Target, a winged helix-turn-helix transcriptional regulator from an unclassified Streptomyces (possibly a single domain of it): MTQETGPVPSVLDPEHPPPGEQPPDLDHCREIHETLTILGDRWSLIIIGQLRDRRLRFGELQRAASGISQRMLTLTLRRLEREGLIARTAYAAVPPRVEYSLTEVGSALLGPALELGRWADTHLDTIRVSRRHYDERLPE

Starting binder, a 114-residue nanobody (VHH): QVQLVESGGGLVQAEGSLRLSCLVSGDIGSYIEMGWYRQAPGKQREFVARIWNDGSIDYADSVRGRFTISKDNSKKTLYLQMGSLQPEDTAVYYCRLLSFAEYWGQGTQVTVSS

In silico complex, binder last:
Amino acid sequence: MTQETGPVPSVLDPEHPPPGEQPPDLDHCREIHETLTILGDRWSLIIIGQLRDRRLRFGELQRAASGISQRMLTLTLRRLEREGLIARTAYAAVPPRVEYSLTEVGSALLGPALELGRWADTHLDTIRVSRRHYDERLPE
Amino acid sequence: QVQLVESGGGLVQAEGSLRLSCLVSGDIGSYIEMGWYRQAPGKQREFVARIWNDGSIDYADSVRGRFTISKDNSKKTLYLQMGSLQPEDTAVYYCRLLSFAEYWGQGTQVTVSS
Repeated sequence: MTQETGPVPSVLDPEHPPPGEQPPDLDHCREIHETLTILGDRWSLIIIGQLRDRRLRFGELQRAASGISQRMLTLTLRRLEREGLIARTAYAAVPPRVEYSLTEVGSALLGPALELGRWADTHLDTIRVSRRHYDERLPE
Repeated sequence: QVQLVESGGGLVQAEGSLRLSCLVSGDIGSYIEMGWYRQAPGKQREFVARIWNDGSIDYADSVRGRFTISKDNSKKTLYLQMGSLQPEDTAVYYCRLLSFAEYWGQGTQVTVSS
């Protein structure tokens, strides 16, 4: 039994290739999903929020992101810089002065992130009840 | 269930003063900043002043030197002391809290007559 049940495309149009030439780009989808994990990373979003409309040095960021370790802040800043969401600017000084700021892309992420946060806050009690009900059904 | 309730608005003469209050109710936990924004008729909402959770303060250029933002953690209240008021300061003033989400108050009207 053949798997093909739809009409056979027979029109050749160089500007509109046949449907079989438009499969999902799995590498592209994977890259988008990897980028979106920033929305689930608490420290990344906190750092992005602290840099809205201001430049901060490492120590200032560590104080603003209460509870973050120096190691975690370092890793978070490297990730955000690698993703193009923040810029690291080093000034020639003694001792050297380094500041962090949002890029245009990083600033654009704040709106979507805050909307997702609002959704989560709005539904948190419902989610908590659902988690508790599910966990009470589970054996050990 | 964070709620923000503004008060203290009203009608005031040019060069006058007003003090706005914003009472925060609910468990705010960790936050990034609290602030005041305003919206005049026919204009977009604009930034006025903010206090970051580390105590740093920013003002819009148009209000620097005339307005003072402060907070009282024990009363869970954010304040905006507005001095040397001008007719262009006429707007609805909104309290805002930014954390993992954004919270706004209902607004309080400030009208400055010439």

Numbering is sequential along each chain and follows no antibody scheme. The site on the target includes the helical residues Trp43, Ile46, Gly49, Gln50 and Ala64, the loop residues Arg52, Asp53, Arg54, Ala65 and Ser66, and a helical stretch from Ala113 to Thr122. All structures and binding outcomes here are computational estimates, and none has been measured. Each trial mutates the parent sequence, meaning the best design so far, and is compared with it.

In the first trial, D54R, predicted recognition of the target is poorer. The binder's Asp54, in CDR2, forms a salt bridge with the target's Arg54. Arginine replaces that pair with two positive charges and adds bulk, either of which could explain why the variant cannot be placed reliably.

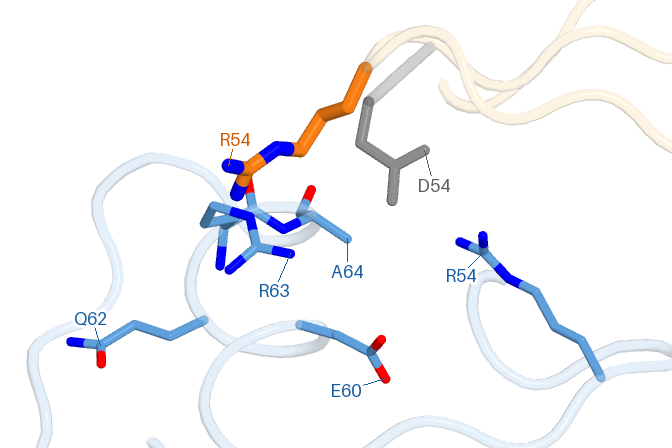
D54R overlaid on the parent pose near target Arg54, Arg63 and Ala64, with the old side chain gray, the new one orange and target residues blue. Here and below, any dashes link polar atoms that lie close in one sampled model; the text counts only contacts that most of the models share.

The pair I32G and E102R is strongly unfavorable for predicted binding. Ile32 in the binder's CDR1 packs against target Gly49 and Gln50, while Glu102 in CDR3 only grazes target Leu114 and Arg118. Glycine removes the packing side chain, and arginine brings a like charge toward Arg118. The binding mode becomes uncertain, and either mutation could be responsible.

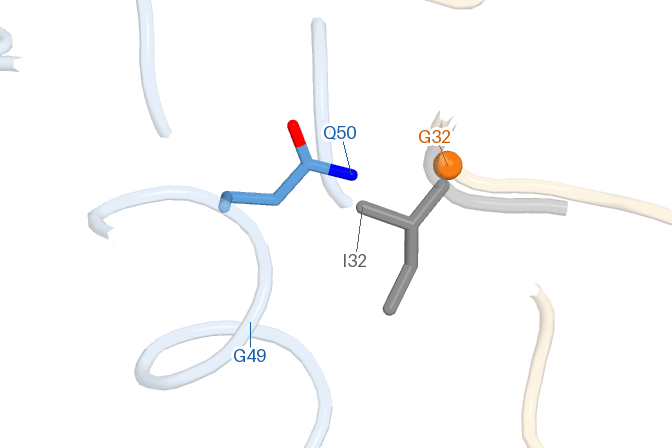
I32G overlaid on the parent pose, with target Gly49 and Gln50.

With D54W and E102Y, computed binding shows a large decrease. Two binder carboxylates become bulky aromatic groups, removing the salt bridge to target Arg54 and a negative charge near target Arg118. No dependable pose emerges, so crowding and lost charge are both only possibilities.

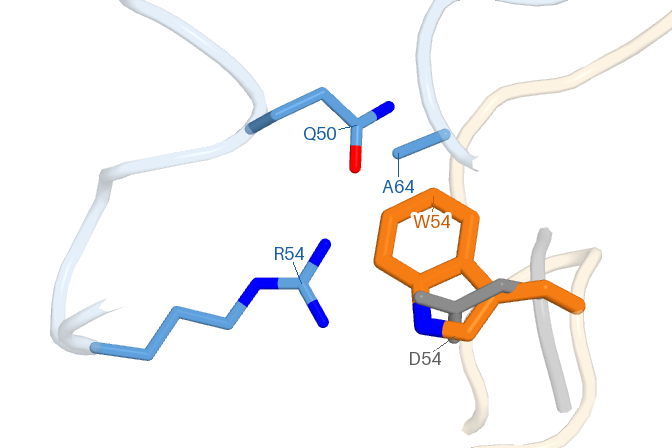
D54W overlaid on the parent pose, with target Gln50, Arg54 and Ala64.

Introducing L98I gives a stronger predicted binder. This CDR3 residue packs against target Leu114 both before and after the mutation, so the contacts do not explain the gain. Isoleucine keeps the hydrophobic character while branching closer to the backbone, which may fit the surface better. L98I enters the parent sequence.

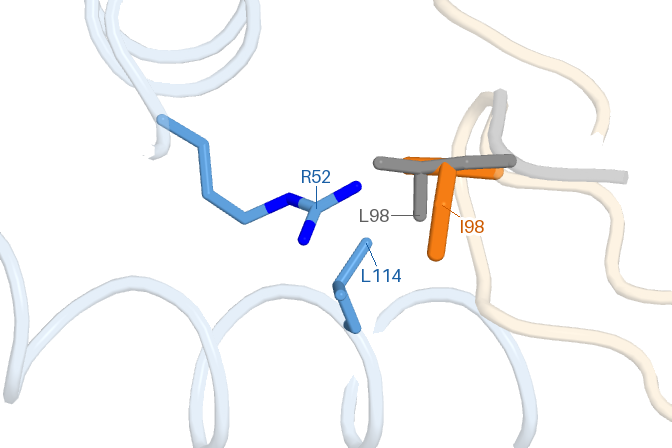
L98I with target Arg52 and Leu114.

F100Y leaves the modelled interaction essentially undisturbed. Phe100 in the binder's CDR3 packs against target Asp121, whereas the tyrosine makes only glancing contact with target Arg42, Ala113, Leu114 and Gly117. The added hydroxyl finds no hydrogen-bond partner on the target in this model, and the parent sequence is kept.

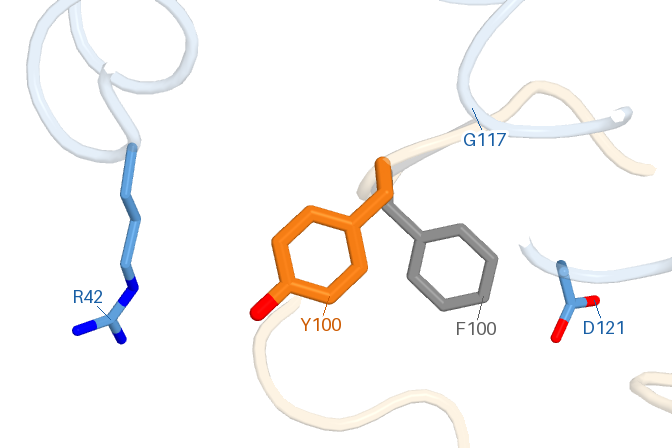
F100Y with target Arg42, Gly117 and Asp121.

Together, I32Q and W52N are expected to weaken binding greatly. In the parent, binder Ile32 rests on target Gly49 and Gln50, and Trp52 in CDR2 covers target Gln50, Arg52 and Arg54. Two packing groups become polar amides, and the variant has no well-defined pose. Lost packing is a plausible cause, though it cannot be assigned to one position.

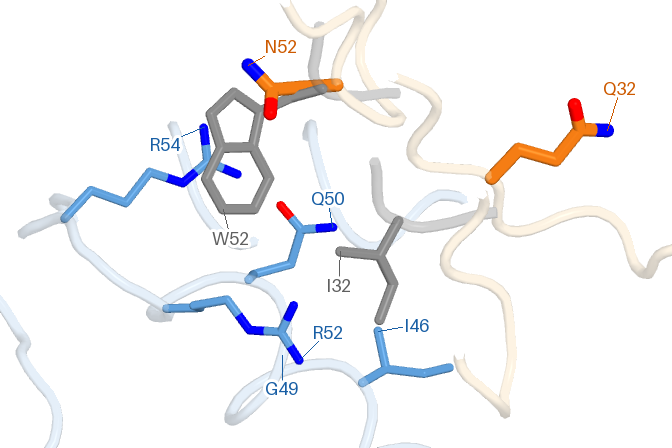
W52N and I32Q with target Gly49, Gln50, Arg52 and Arg54.

In the I32T variant, predicted recognition is far poorer, and the binder's placement is unreliable. Threonine keeps isoleucine's branching but is shorter and carries a hydroxyl. In this sequence context, it apparently cannot replace the nonpolar contact with target Gly49 and Gln50.

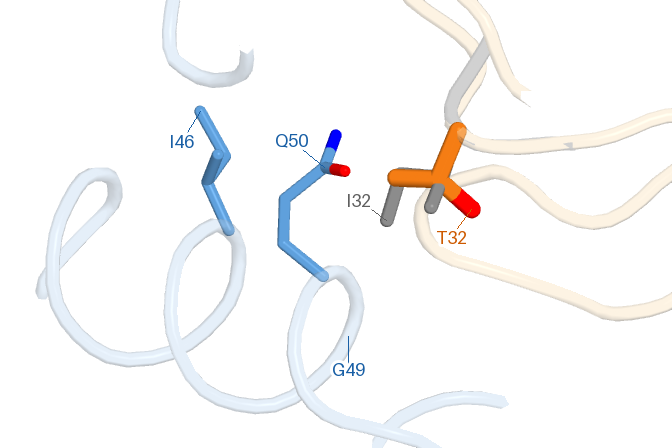
I32T overlaid on the parent pose, with target Ile46, Gly49 and Gln50.

The combination of F100Y and Y103W is favorable for predicted binding. Binder Tyr100 now hydrogen-bonds to target Asp121 while keeping the packing that phenylalanine provided. Binder Tyr103 had bonded to that same aspartate and packed on target Arg118, but Trp103 touches both only lightly. The hydrogen bond thus passes from one CDR3 position to another. F100Y alone was neutral and Y103W was not tried alone, so the gain may depend on the pairing. Both are carried forward.

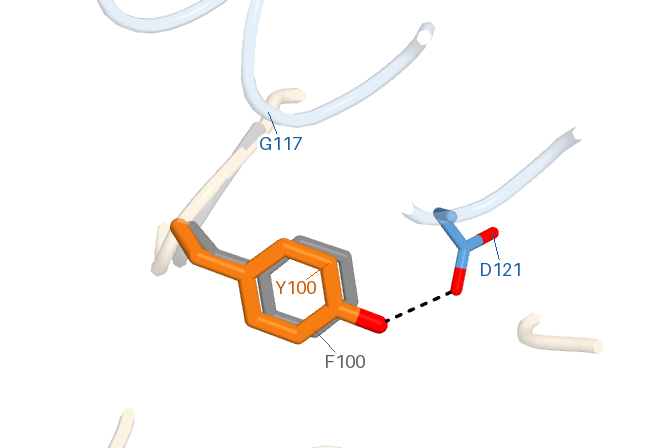
F100Y with target Gly117 and Asp121.

For W52Y with A101D, computed binding drops sharply and the pose is unresolved. Tyrosine offers a smaller ring than binder Trp52 to target Gln50, Arg52 and Arg54. In CDR3, Ala101 sits against target Gly117 and Arg118, where an aspartate may be too large or too polar despite the nearby positive charge. The two effects cannot be separated.

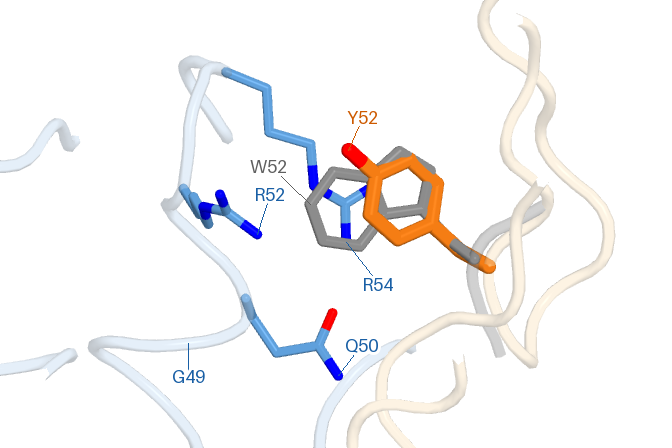
W52Y overlaid on the parent pose, with target Gln50, Arg52 and Arg54.

N53D yields a much weaker predicted binder. Asn53 in the binder's CDR2 hydrogen-bonds to target Gln50 and to the backbone of target Ala64, while aspartate keeps only marginal contact with either. The two side chains are almost the same shape, but aspartate is charged and lacks the amide's hydrogen-bond donor, which probably accounts for the loss.

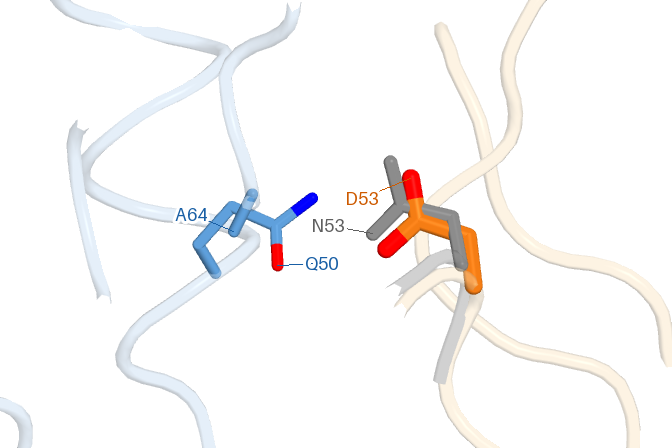
N53D with target Gln50 and Ala64.

With R96Y and A101F, the modelled interaction is severely undermined. Replacing Arg96 in the binder's CDR3 removes a like charge near target Arg52, which might ordinarily help. Phenylalanine, however, puts a large ring where binder Ala101 lies close against target Gly117 and Arg118. Crowding there is plausible, but the pose is uncertain and neither mutation is isolated.

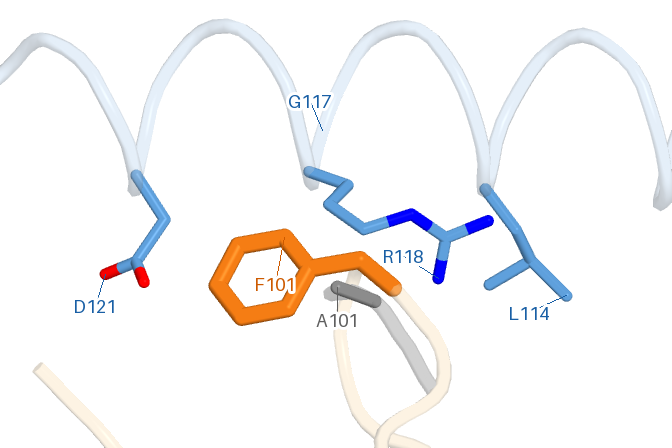
A101F with target Leu114, Gly117, Arg118 and Asp121.

D54T is expected to strengthen binding. The binder gives up its salt bridge to target Arg54, and threonine packs against target Ala64 instead. The salt bridge is therefore dispensable in the model. Taken with the arginine and tryptophan variants, this suggests that the position suits a compact side chain that need not be charged. D54T joins the parent sequence.

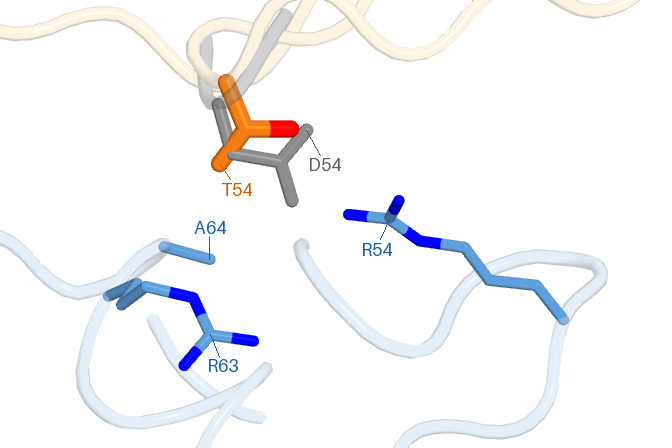
D54T with target Arg54, Arg63 and Ala64.

In the W52E variant, predicted recognition is much poorer, with no trustworthy pose. Glutamate might seem to complement target Arg52 and Arg54, but it lacks the broad ring that binder Trp52 lays against them and Gln50. This single mutation suggests that the patch needs packing area more than an opposite charge, consistent with the earlier pairs that removed the tryptophan.

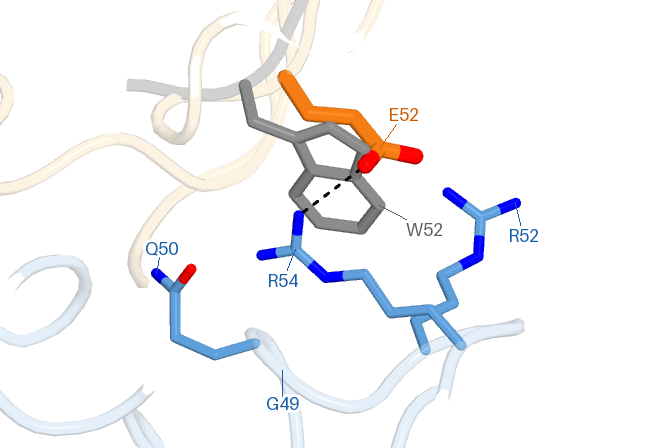
W52E with target Gly49, Gln50, Arg52 and Arg54.

The pair I32N and S99N is favorable for computed binding. Binder Asn32 only brushes target Gln50, giving up isoleucine's packing, and Asn99 in CDR3 touches target Leu114 as lightly as serine did. The new contacts arise elsewhere: binder Tyr31 packs on target Trp43 and Ile46, and the backbone of binder Gln1 hydrogen-bonds to target Asp121. Meanwhile, binder Ala101 loses contact with target Gly117, and binder Glu102 with target Leu114. A shift in how the binder sits may explain why a polar residue is tolerated at position 32 here when threonine was not. Neither mutation can be credited alone, and both are carried forward.

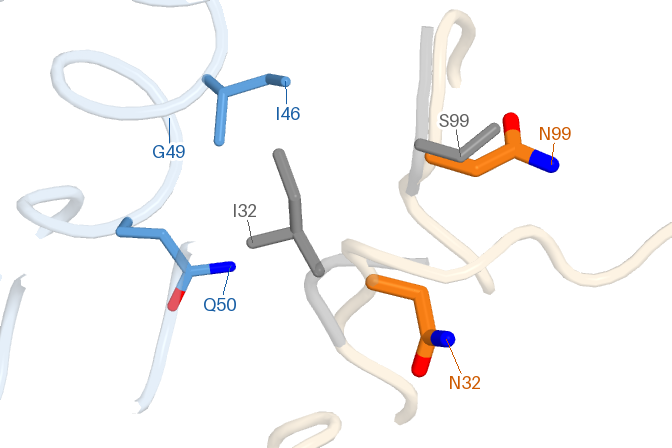
I32N and S99N with target Ile46, Gly49 and Gln50.

I98D produces a large decrease in predicted binding and leaves the pose undefined. Binder Ile98 by now packs against both Arg52 and Leu114 of the target. Aspartate could in principle pair with the arginine, but it removes nonpolar surface and places a charge beside the leucine. The leucine, isoleucine and aspartate variants together point to a hydrophobic requirement.

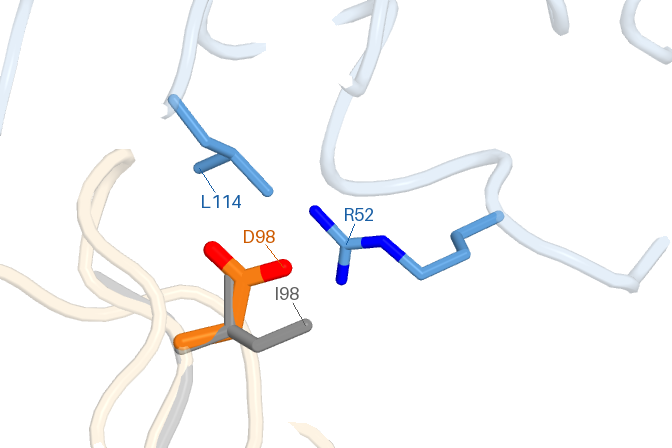
I98D overlaid on the parent pose, with target Arg52 and Leu114.

Introducing Y31F and Y100E gives a far weaker predicted binder. Tyr31 in the binder's CDR1 packs on target Trp43, Ile46, Ala65 and Ser66 and hydrogen-bonds to the Ser66 backbone, a bond the phenylalanine ring cannot make. Binder Tyr100 packs on target Gly117 and Asp121 and bonds to the latter, so glutamate would face a like charge. The variant cannot be positioned with confidence, and the share of each mutation is unknown.

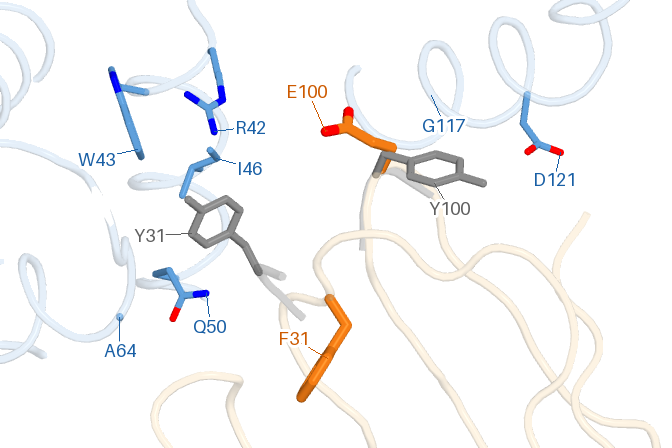
Y100E and Y31F overlaid on the parent pose, with target Trp43, Ile46, Gly117 and Asp121.

With Y31R and Y100D, the modelled interaction is heavily undermined, again without a reliable pose. Arginine brings a charge to the largely nonpolar patch around target Trp43 and Ile46, and aspartate replaces a ring and its hydrogen bond with a carboxylate near target Asp121. Both pairs at these positions put an acid at binder position 100, so repulsion is a possible common cause.

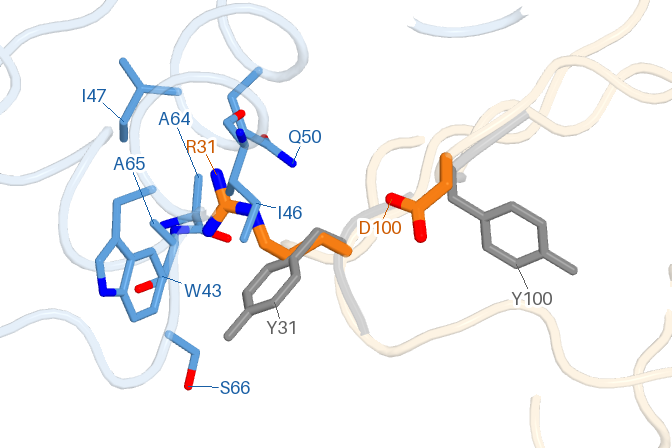
Y31R and Y100D overlaid on the parent pose, with target Trp43, Ile46, Ala65 and Ser66.

The best design overall carries I32N, D54T, L98I, S99N, F100Y and Y103W. It is predicted to bind far better than the starting nanobody, and its interface is modelled with confidence.

Final sequence: QVQLVESGGGLVQAEGSLRLSCLVSGDIGSYNEMGWYRQAPGKQREFVARIWNTGSIDYADSVRGRFTISKDNSKKTLYLQMGSLQPEDTAVYYCRLINYAEWWGQGTQVTVSS

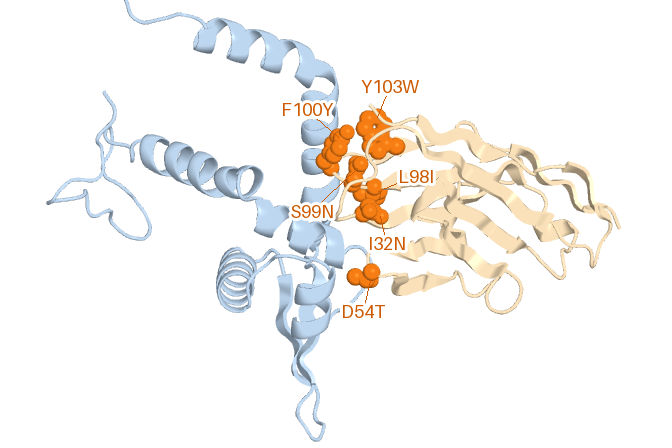
The final complex, with the target pale blue, the binder pale orange and side chains that differ from the start shown as orange spheres.

Against this target, the predictions favor shape-matched packing supported by a few hydrogen bonds. In the binder's CDR2, they favor tryptophan at 52 against target Gln50, Arg52 and Arg54, a neutral amide at 53 bonding to target Gln50 and the Ala64 backbone, and a compact threonine at 54. In CDR3, they favor isoleucine at 98 against target Arg52 and Leu114, and Tyr100 paired with Trp103 around target Asp121, with Trp103 also packing on target Arg118 in the final model. A small residue at binder position 101 and a tyrosine at 31, facing target Trp43 and Ile46, also appear useful, although both were changed only in pairs. Position 32 seems to depend on context, with asparagine favored in the company of Asn99. Binder Glu33 and Arg50 form salt bridges with target Arg52 and Asp53, respectively, but neither was varied.

The predictions disfavor acids at binder positions 52, 53 and 98, and probably at 100, as well as arginine at 54 and perhaps bulky rings at 54 and 101. Although the site is rich in arginine, trading packing or hydrogen bonds for a negative charge is not expected to help.